# Reading a minibinder's interface, swap by swap

The target is a DUF2188 domain-containing protein from Xanthomonadaceae.

Target sequence: MQQRLMFTIVSARSGWQLYEGDQGRLWFASRNDAMETADLMAMSLHENHGIPTAVVMDMAGRESVMLICHG

Starting binder sequence: LDRKALRKAMRALQKAVKKFGLEKDAKKLFKAIRKAIAAPKASFKKLLKVIKHGKKVIKKAKGKARHEVRKELGEFFLVHMKQIN

Computed backbone of the complex, before any changes:
Amino acid sequence: MQQRLMFTIVSARSGWQLYEGDQGRLWFASRNDAMETADLMAMSLHENHGIPTAVVMDMAGRESVMLICHG
Amino acid sequence: LDRKALRKAMRALQKAVKKFGLEKDAKKLFKAIRKAIAAPKASFKKLLKVIKHGKKVIKKAKGKARHEVRKELGEFFLVHMKQIN
């Protein structure tokens, strides 16, 4: 079973959007805020619920960089 | 709004904060959390305020304390987020 729940942050002209899978519209003015929030959620899901998770940065749809992996 | 689940998550965070002596640093964080629980419905605006103050506590925490506080803060976020969607 290779289902990993992804928290994706996407750079935009005015800020950063955080997605949980295909859903979610958390917006942050700061990349650091988006990354830290994604990691808090991803880490907690893994630590408290055993779900494998990752934080991924999407580079304008051209490439994705895995920043953090839990489990 | 499932306030019972939110209070349970808040209490777990309170225990972590007390365990590592961060109570003074977390005053604004718990004020924001109590406001989020008291609100008529879950909202991103309330959650963003919790994030803002939670980061300040995390910056003060070291090693194991940082890990435990982040874990419990993340659980509160997850419980609150479920009720927005």

Every structure and every effect on binding described here is predicted by computer rather than measured.

## Mutant 1

Q: What happens with L48->G + K71->A + L73->K + L78->M, spread over the binder's third and fourth helices?

A: Computed binding goes down sharply, and the mutant cannot be placed reliably on the target. Originally, L48 rests on target F28, K71 on target M43, E47 and N48, L73 on target L40, and L78 on target M41, S44 and L45. Trimming side chains and putting a charge beside a target leucine could both be costly, but no single swap can be blamed. The starting design remains the current lead.

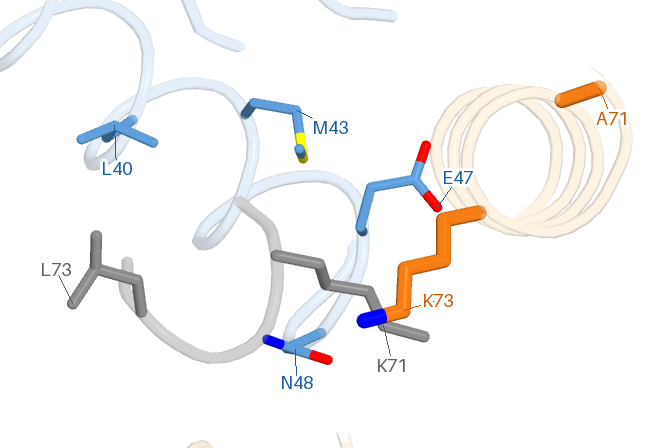
K71->A and L73->K laid onto the earlier pose by target L40, M43, E47 and N48, with old side chains gray, new ones orange and target residues blue. Each close-up shows one of several predicted models, with close polar atoms joined by dashes; only those that persist from model to model count as bonds in the text.

## Mutant 2

Q: Does Q83->A, near the end of the binder's fourth helix, matter?

A: Predicted binding is about the same, so the swap is not kept. Neither glutamine nor alanine holds a lasting contact with the target, which probably explains the indifference. Elsewhere, binder L47 picks up target L26 without evident benefit.

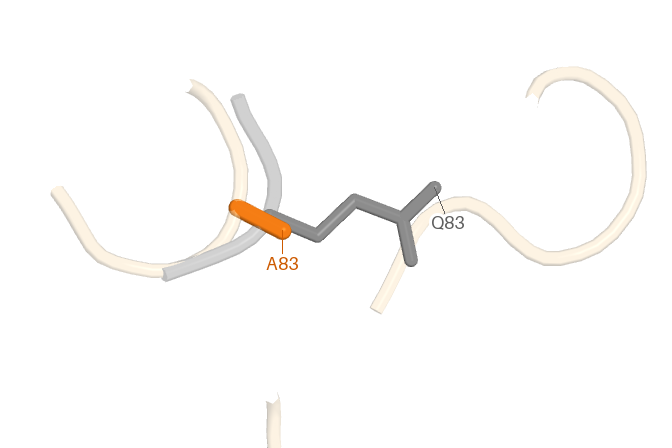
Q83->A, with no target residue close enough to draw.

## Mutant 3

Q: What does reversing a charge in the fourth helix, E75->R, do?

A: It is predicted to weaken binding greatly, and E75 stays. The glutamate hydrogen-bonds to target H49 and has a backbone hydrogen bond with target S44. With arginine, no dependable bound arrangement emerges. A long, positive hydrogen-bond donor is probably a poor substitute for an acceptor here.

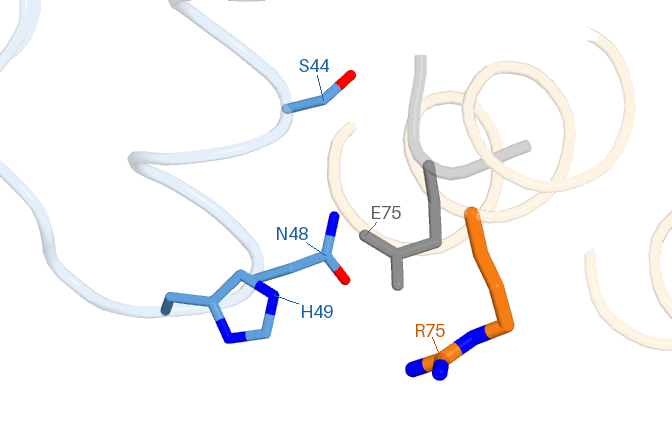
E75->R beside target S44, N48 and H49.

## Mutant 4

Q: How does an aromatic ring fare in the same helix, with K71->Y?

A: It comes out behind in the prediction and is dropped. The flexible lysine lies along target M43, E47 and N48, with a backbone hydrogen bond to target S44. The mutant's placement is uncertain, but tyrosine's stiffness, or the loss of positive charge near the target's acidic E47, may be responsible.

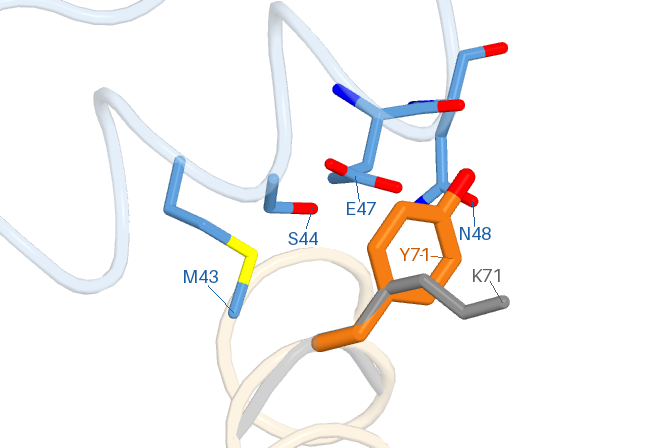
K71->Y laid onto the earlier pose, near target M43, S44, E47 and N48.

## Mutant 5

Q: What if L78->V shortens a nonpolar side chain on the fourth helix?

A: Computed binding holds roughly level, and the current lead is unchanged. Leucine touches target M41, S44 and L45, while valine gives up the serine and keeps the hydrophobic partners. Those greasy contacts appear to be the ones that count.

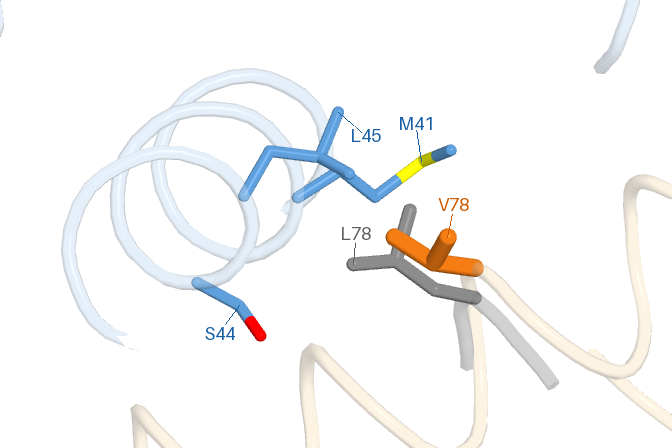
L78->V against target M41, S44 and L45.

## Mutant 6

Q: Where does L48->V + R70->M + K71->L + F77->P, across the third and fourth helices, leave us?

A: The combination is expected to hurt and is set aside. In the current lead, R70 forms a salt bridge with target D39, K71 lies by target E47, L48 meets target F28, and F77 covers target T37 and M41. The mutant has no trustworthy docked position. It removes positive charges facing acids and puts proline within a helix; either could contribute, though neither is isolated.

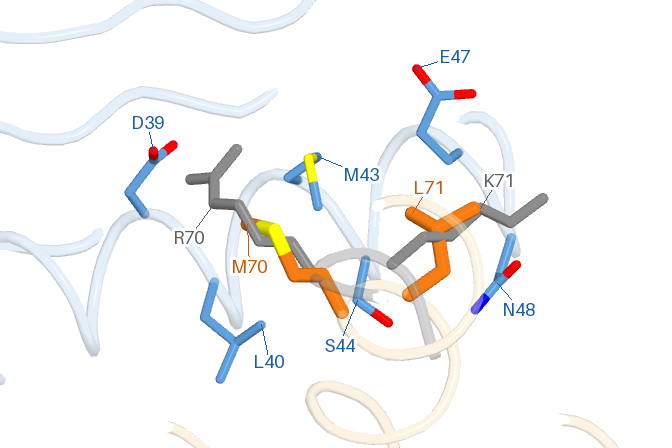
K71->L and R70->M among target D39, L40, M43, S44, E47 and N48.

## Mutant 7

Q: Does exchanging one positive residue for another, K71->R, change anything?

A: Yes, it is predicted to strengthen binding, and this mutant becomes the current lead. Arginine keeps lysine's contacts and adds a salt bridge to target E47, while binder E75 gains a hydrogen bond to target S44. Arginine's longer reach and broad charged tip probably pair better with the target's carboxylate.

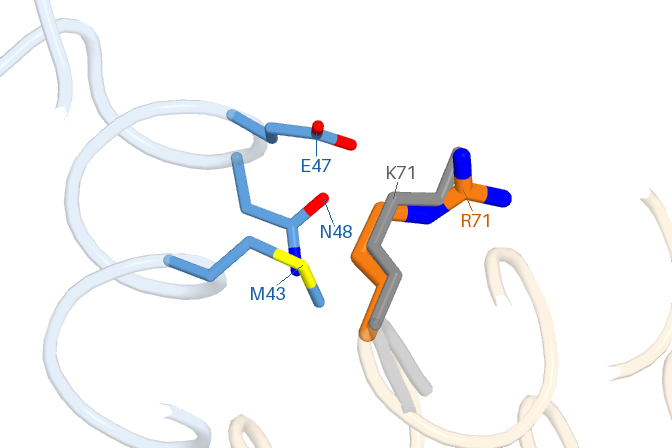
K71->R alongside target M43, E47 and N48.

## Mutant 8

Q: What follows from G74->Y, in the middle of the fourth helix?

A: The swap is predicted to destabilize the complex severely, so glycine stays. G74 only grazes L40, M41 and S44 on the target's helix, and the tyrosine mutant finds no convincing fit. The helices probably approach too closely here to admit a ring.

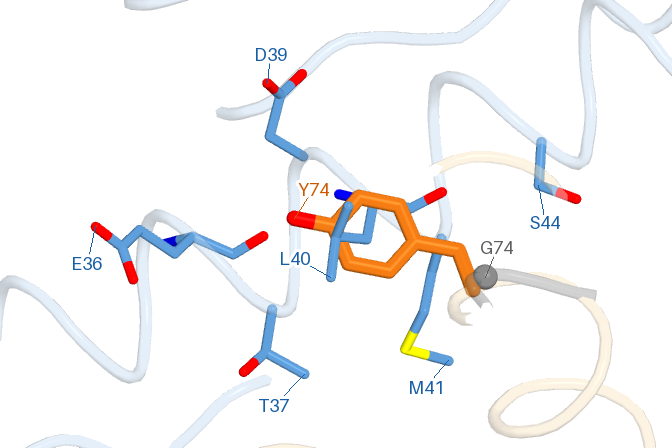
G74->Y laid onto the earlier pose, by target E36, T37, D39, L40, M41 and S44.

## Mutant 9

Q: And tyrosine one turn farther along, with L78->Y?

A: Computed binding goes up by a wide margin, and Y78 joins R71 in the current lead. Tyrosine leaves target S44 but keeps M41 and L45, reaches target F7 and E20, and hydrogen-bonds to that glutamate. A ring with a polar tip seems well suited to a hydrophobic patch with an acidic rim.

Other contacts shift too. Binder M81 gains target E20 and R25, and binder K82 gains target E20, while binder H67 and F77 part from target E47 and T37, respectively.

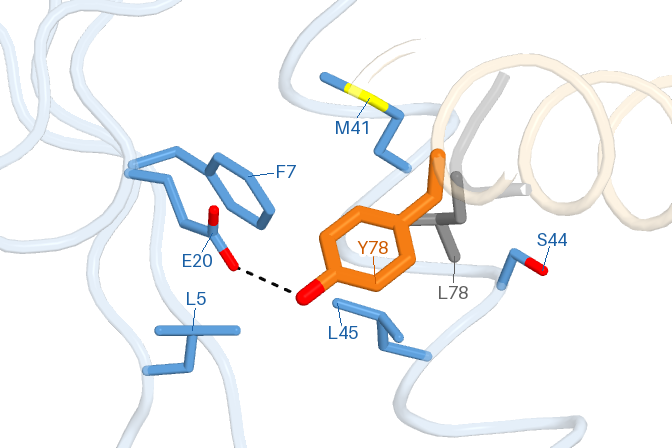
L78->Y amid target L5, F7, E20, M41, S44 and L45.

## Mutant 10

Q: What is the effect of M81->A, late in the fourth helix?

A: It is predicted to weaken binding and is not carried forward. Methionine spans target E20, R25, L26 and M41, whereas alanine merely brushes R25. Binder K82 also loses its packing and salt bridge with target E20. In this setting, the long side chain seems to help seat the end of the helix.

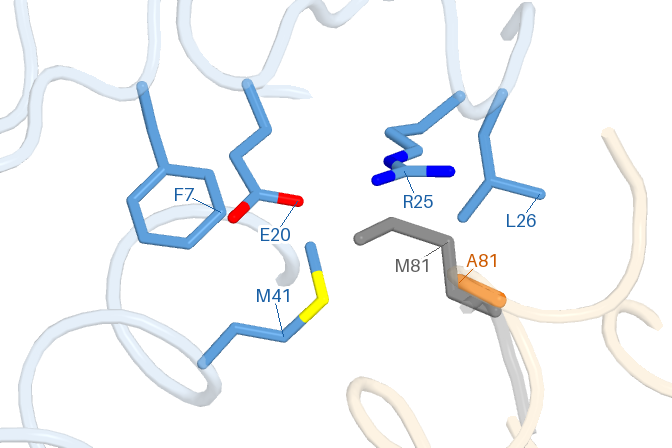
M81->A near target F7, E20, R25, L26 and M41.

## Mutant 11

Q: Suppose an acid on the fourth helix turns nonpolar, with E72->L. What then?

A: The mutant comes out far behind in the prediction, so E72 stays. Glutamate hydrogen-bonds to target N48, while leucine finds no stable partner. Binder R71 gains a hydrogen bond to target N48 but loses its salt bridge to target E47. Binder E75 also loses a hydrogen bond to target S44, and binder I51 leaves target F28. The size of the penalty suggests that E72 supports a wider polar network.

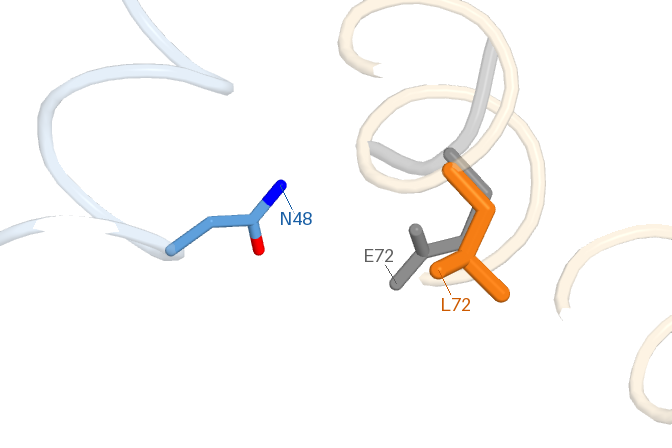
E72->L next to target N48.

## Mutant 12

Q: How does the binder respond to F44->A in its third helix?

A: The prediction is essentially a tie, and the current lead stands. Phenylalanine leans on target L26, which alanine scarcely reaches. The ring apparently contributes little, so a visible contact need not be an important one.

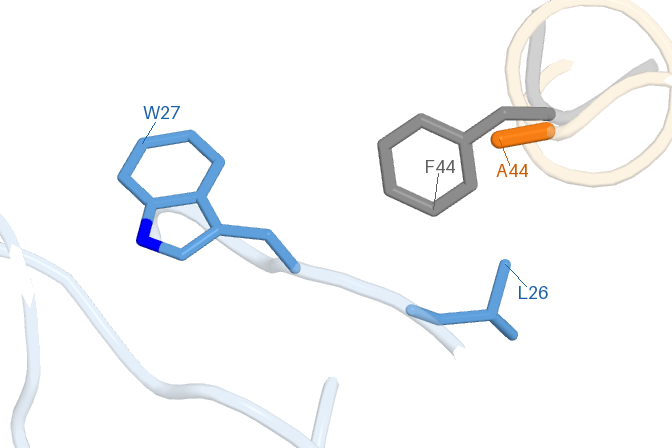
F44->A beside target L26 and W27.

## Mutant 13

Q: What about R71->M, which puts a long, uncharged side chain there?

A: Computed binding goes down, and arginine is retained. Methionine still lies against target M43, E47 and N48 and keeps the backbone hydrogen bond with target S44, but the salt bridge to E47 is gone. Binder H67 regains contact with that target residue without making up the difference. Since the packing survives, charge is the likely missing ingredient.

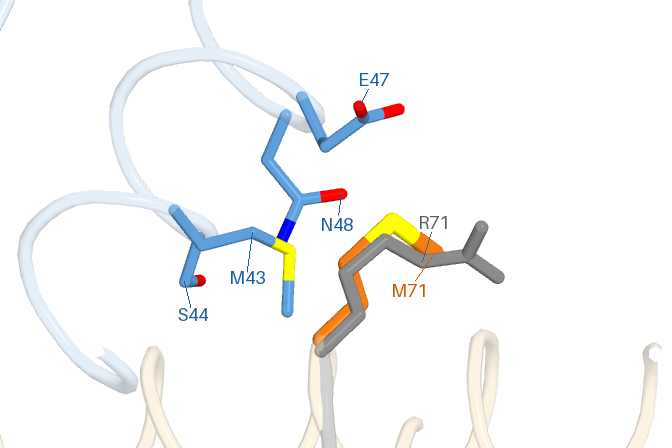
R71->M with target M43, S44, E47 and N48.

## Mutant 14

Q: How does Y78->R, trading a ring for a charge, turn out?

A: It is expected to hurt badly and is discarded. Arginine still touches target E20, M41 and L45, but loses target F7 and hydrogen-bonds to target H49 instead of E20. Binder K82 draws away from target E20 and from the like-charged R25, while binder H67 meets target E47. The main cost is plausibly a charge pressed against hydrophobic residues.

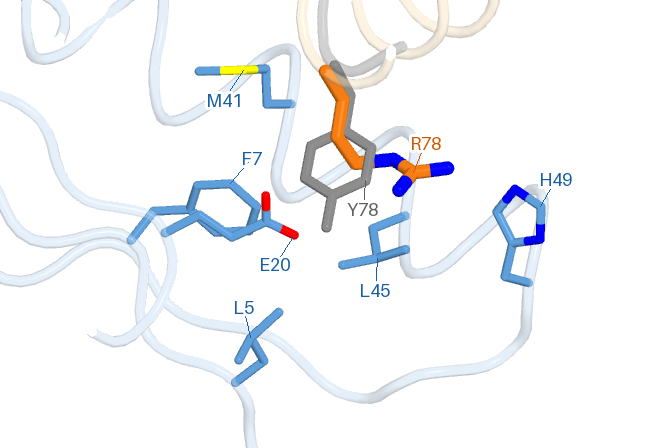
Y78->R among target L5, F7, E20, M41, L45 and H49.

## Mutant 15

Q: What does tryptophan do at the middle of the fourth helix, in G74->W?

A: Computed binding drops steeply, and the current lead keeps its glycine. The light contact with target L40, M41 and S44 gives way to a complex that cannot be modelled with confidence. As with tyrosine here, crowding is the likely cause.

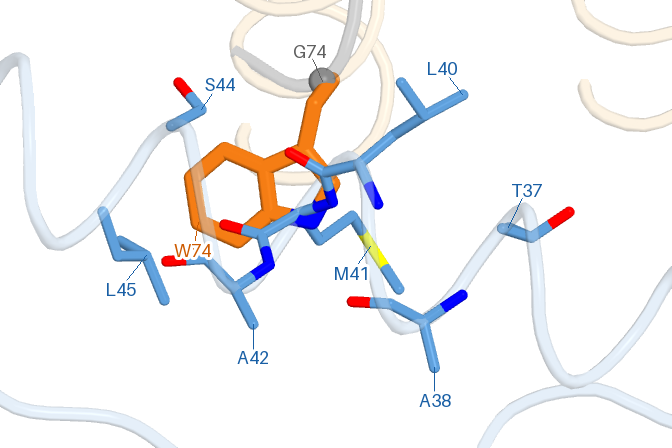
G74->W laid onto the earlier pose, by target T37, A38, L40, M41, A42, S44 and L45.

## Mutant 16

Q: What is the net result of F44->E + F77->I + Y78->L + M81->A, in the third and fourth helices?

A: Together they are predicted to stabilize the complex, and all four enter the current lead. E44 keeps phenylalanine's contact with target L26 and adds a hydrogen bond to the backbone of target W27. I77 holds target L40 and M41 and adds T37. L78 gives up target E20 but touches F7, M41, S44 and L45. Of methionine's target partners, A81 retains only R25.

Elsewhere, binder H67 gains target E47 and binder L73 gains target L40, while binder I51 leaves target F28 and binder K82 leaves target E20. Earlier, M81->A fell behind on its own and leucine trailed tyrosine at 78, so these positions may depend on their neighbors, or the other swaps may outweigh their cost. No one swap can take the credit.

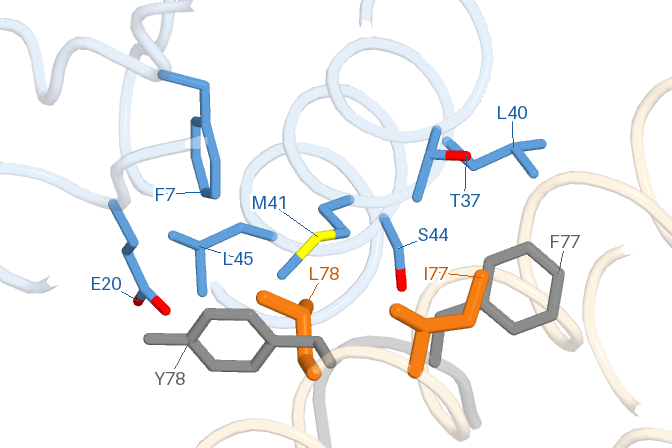
Y78->L and F77->I against target F7, E20, T37, L40, M41, S44 and L45.

## Mutant 17

Q: What happens when E75->Q replaces an acid with its amide?

A: Predicted binding hardly moves, and E75 stays. Glutamate hydrogen-bonds to target S44, N48 and H49. Glutamine keeps the N48 bond and the backbone bond with S44, but lets go of H49. Compared with arginine's result, this suggests that a similarly sized polar residue suffices, even without negative charge.

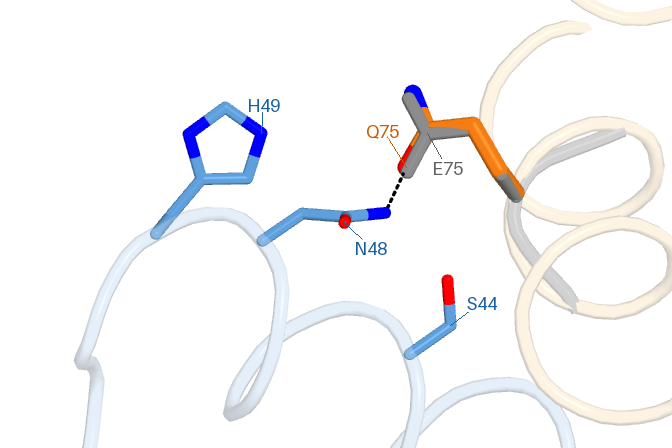
E75->Q facing target S44, N48 and H49.

## Mutant 18

Q: How does K82->L fare, near the end of the fourth helix?

A: It comes out behind in the prediction and is not kept. Lysine only skims target R25, and leucine only skims target E20 and R25. Binder L48 even gains target L26, and binder K55 gains a hydrogen bond to the backbone of target D33. These contacts do not explain the decline.

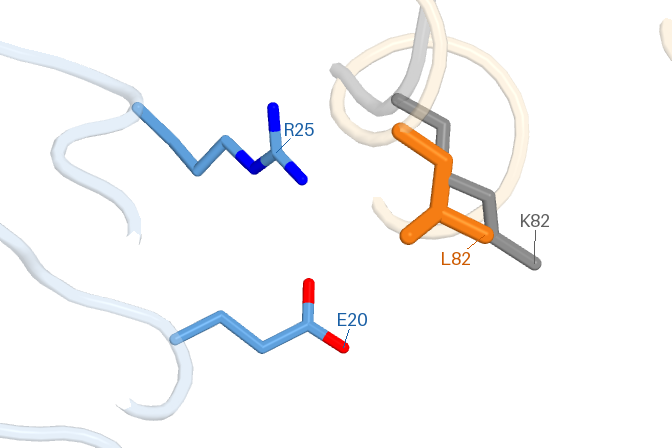
K82->L near target E20 and R25.

## What this target wants from a binder

The best design overall is mutant 16, which comes out far ahead of the start in the prediction and has a confidently modelled interface. It differs from the start by F44->E + K71->R + F77->I + M81->A.

Final binder sequence: LDRKALRKAMRALQKAVKKFGLEKDAKKLFKAIRKAIAAPKASEKKLLKVIKHGKKVIKKAKGKARHEVRRELGEFILVHAKQIN

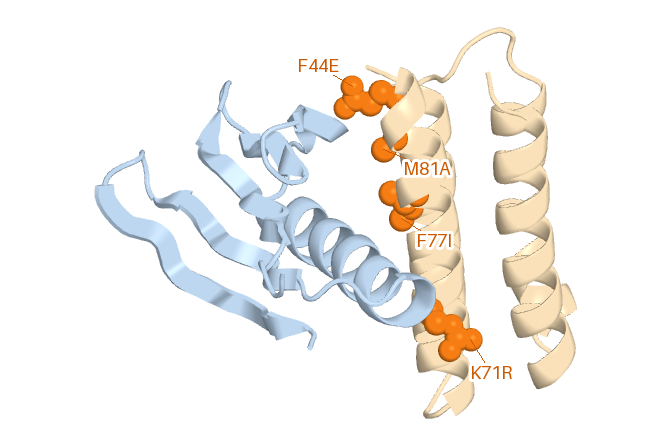
The whole final complex, with the target pale blue, the binder pale orange and side chains that differ from the start as orange spheres.

The predictions favor a binder whose fourth helix lies close against the target's L40, M41, S44 and L45. Binder L73, I77 and L78 supply the hydrophobic face, with glycine at 74. Position 78 takes leucine or valine about equally and prefers tyrosine as a single swap, although the best combination uses leucine.

Around that core, the predictions favor matched polar partners: arginine at binder 71 for target E47, glutamate at 72 for target N48, and glutamate or glutamine at 75 for target S44 and N48. The final model also pairs binder R70 with target D39, K55 with target D33 and E36, E44 with the backbone of target W27, and L47 and L48 with target L26 and F28, though none of these binder residues is tested alone.

The predictions argue against large rings at binder 74, arginine at 75 or 78, leucine at 72 or 82, and removing the positive charge at 71. Shortening M81 is expected to hurt as a lone swap beside Y78, yet it is part of the best combination, so it should be judged together with its neighbors.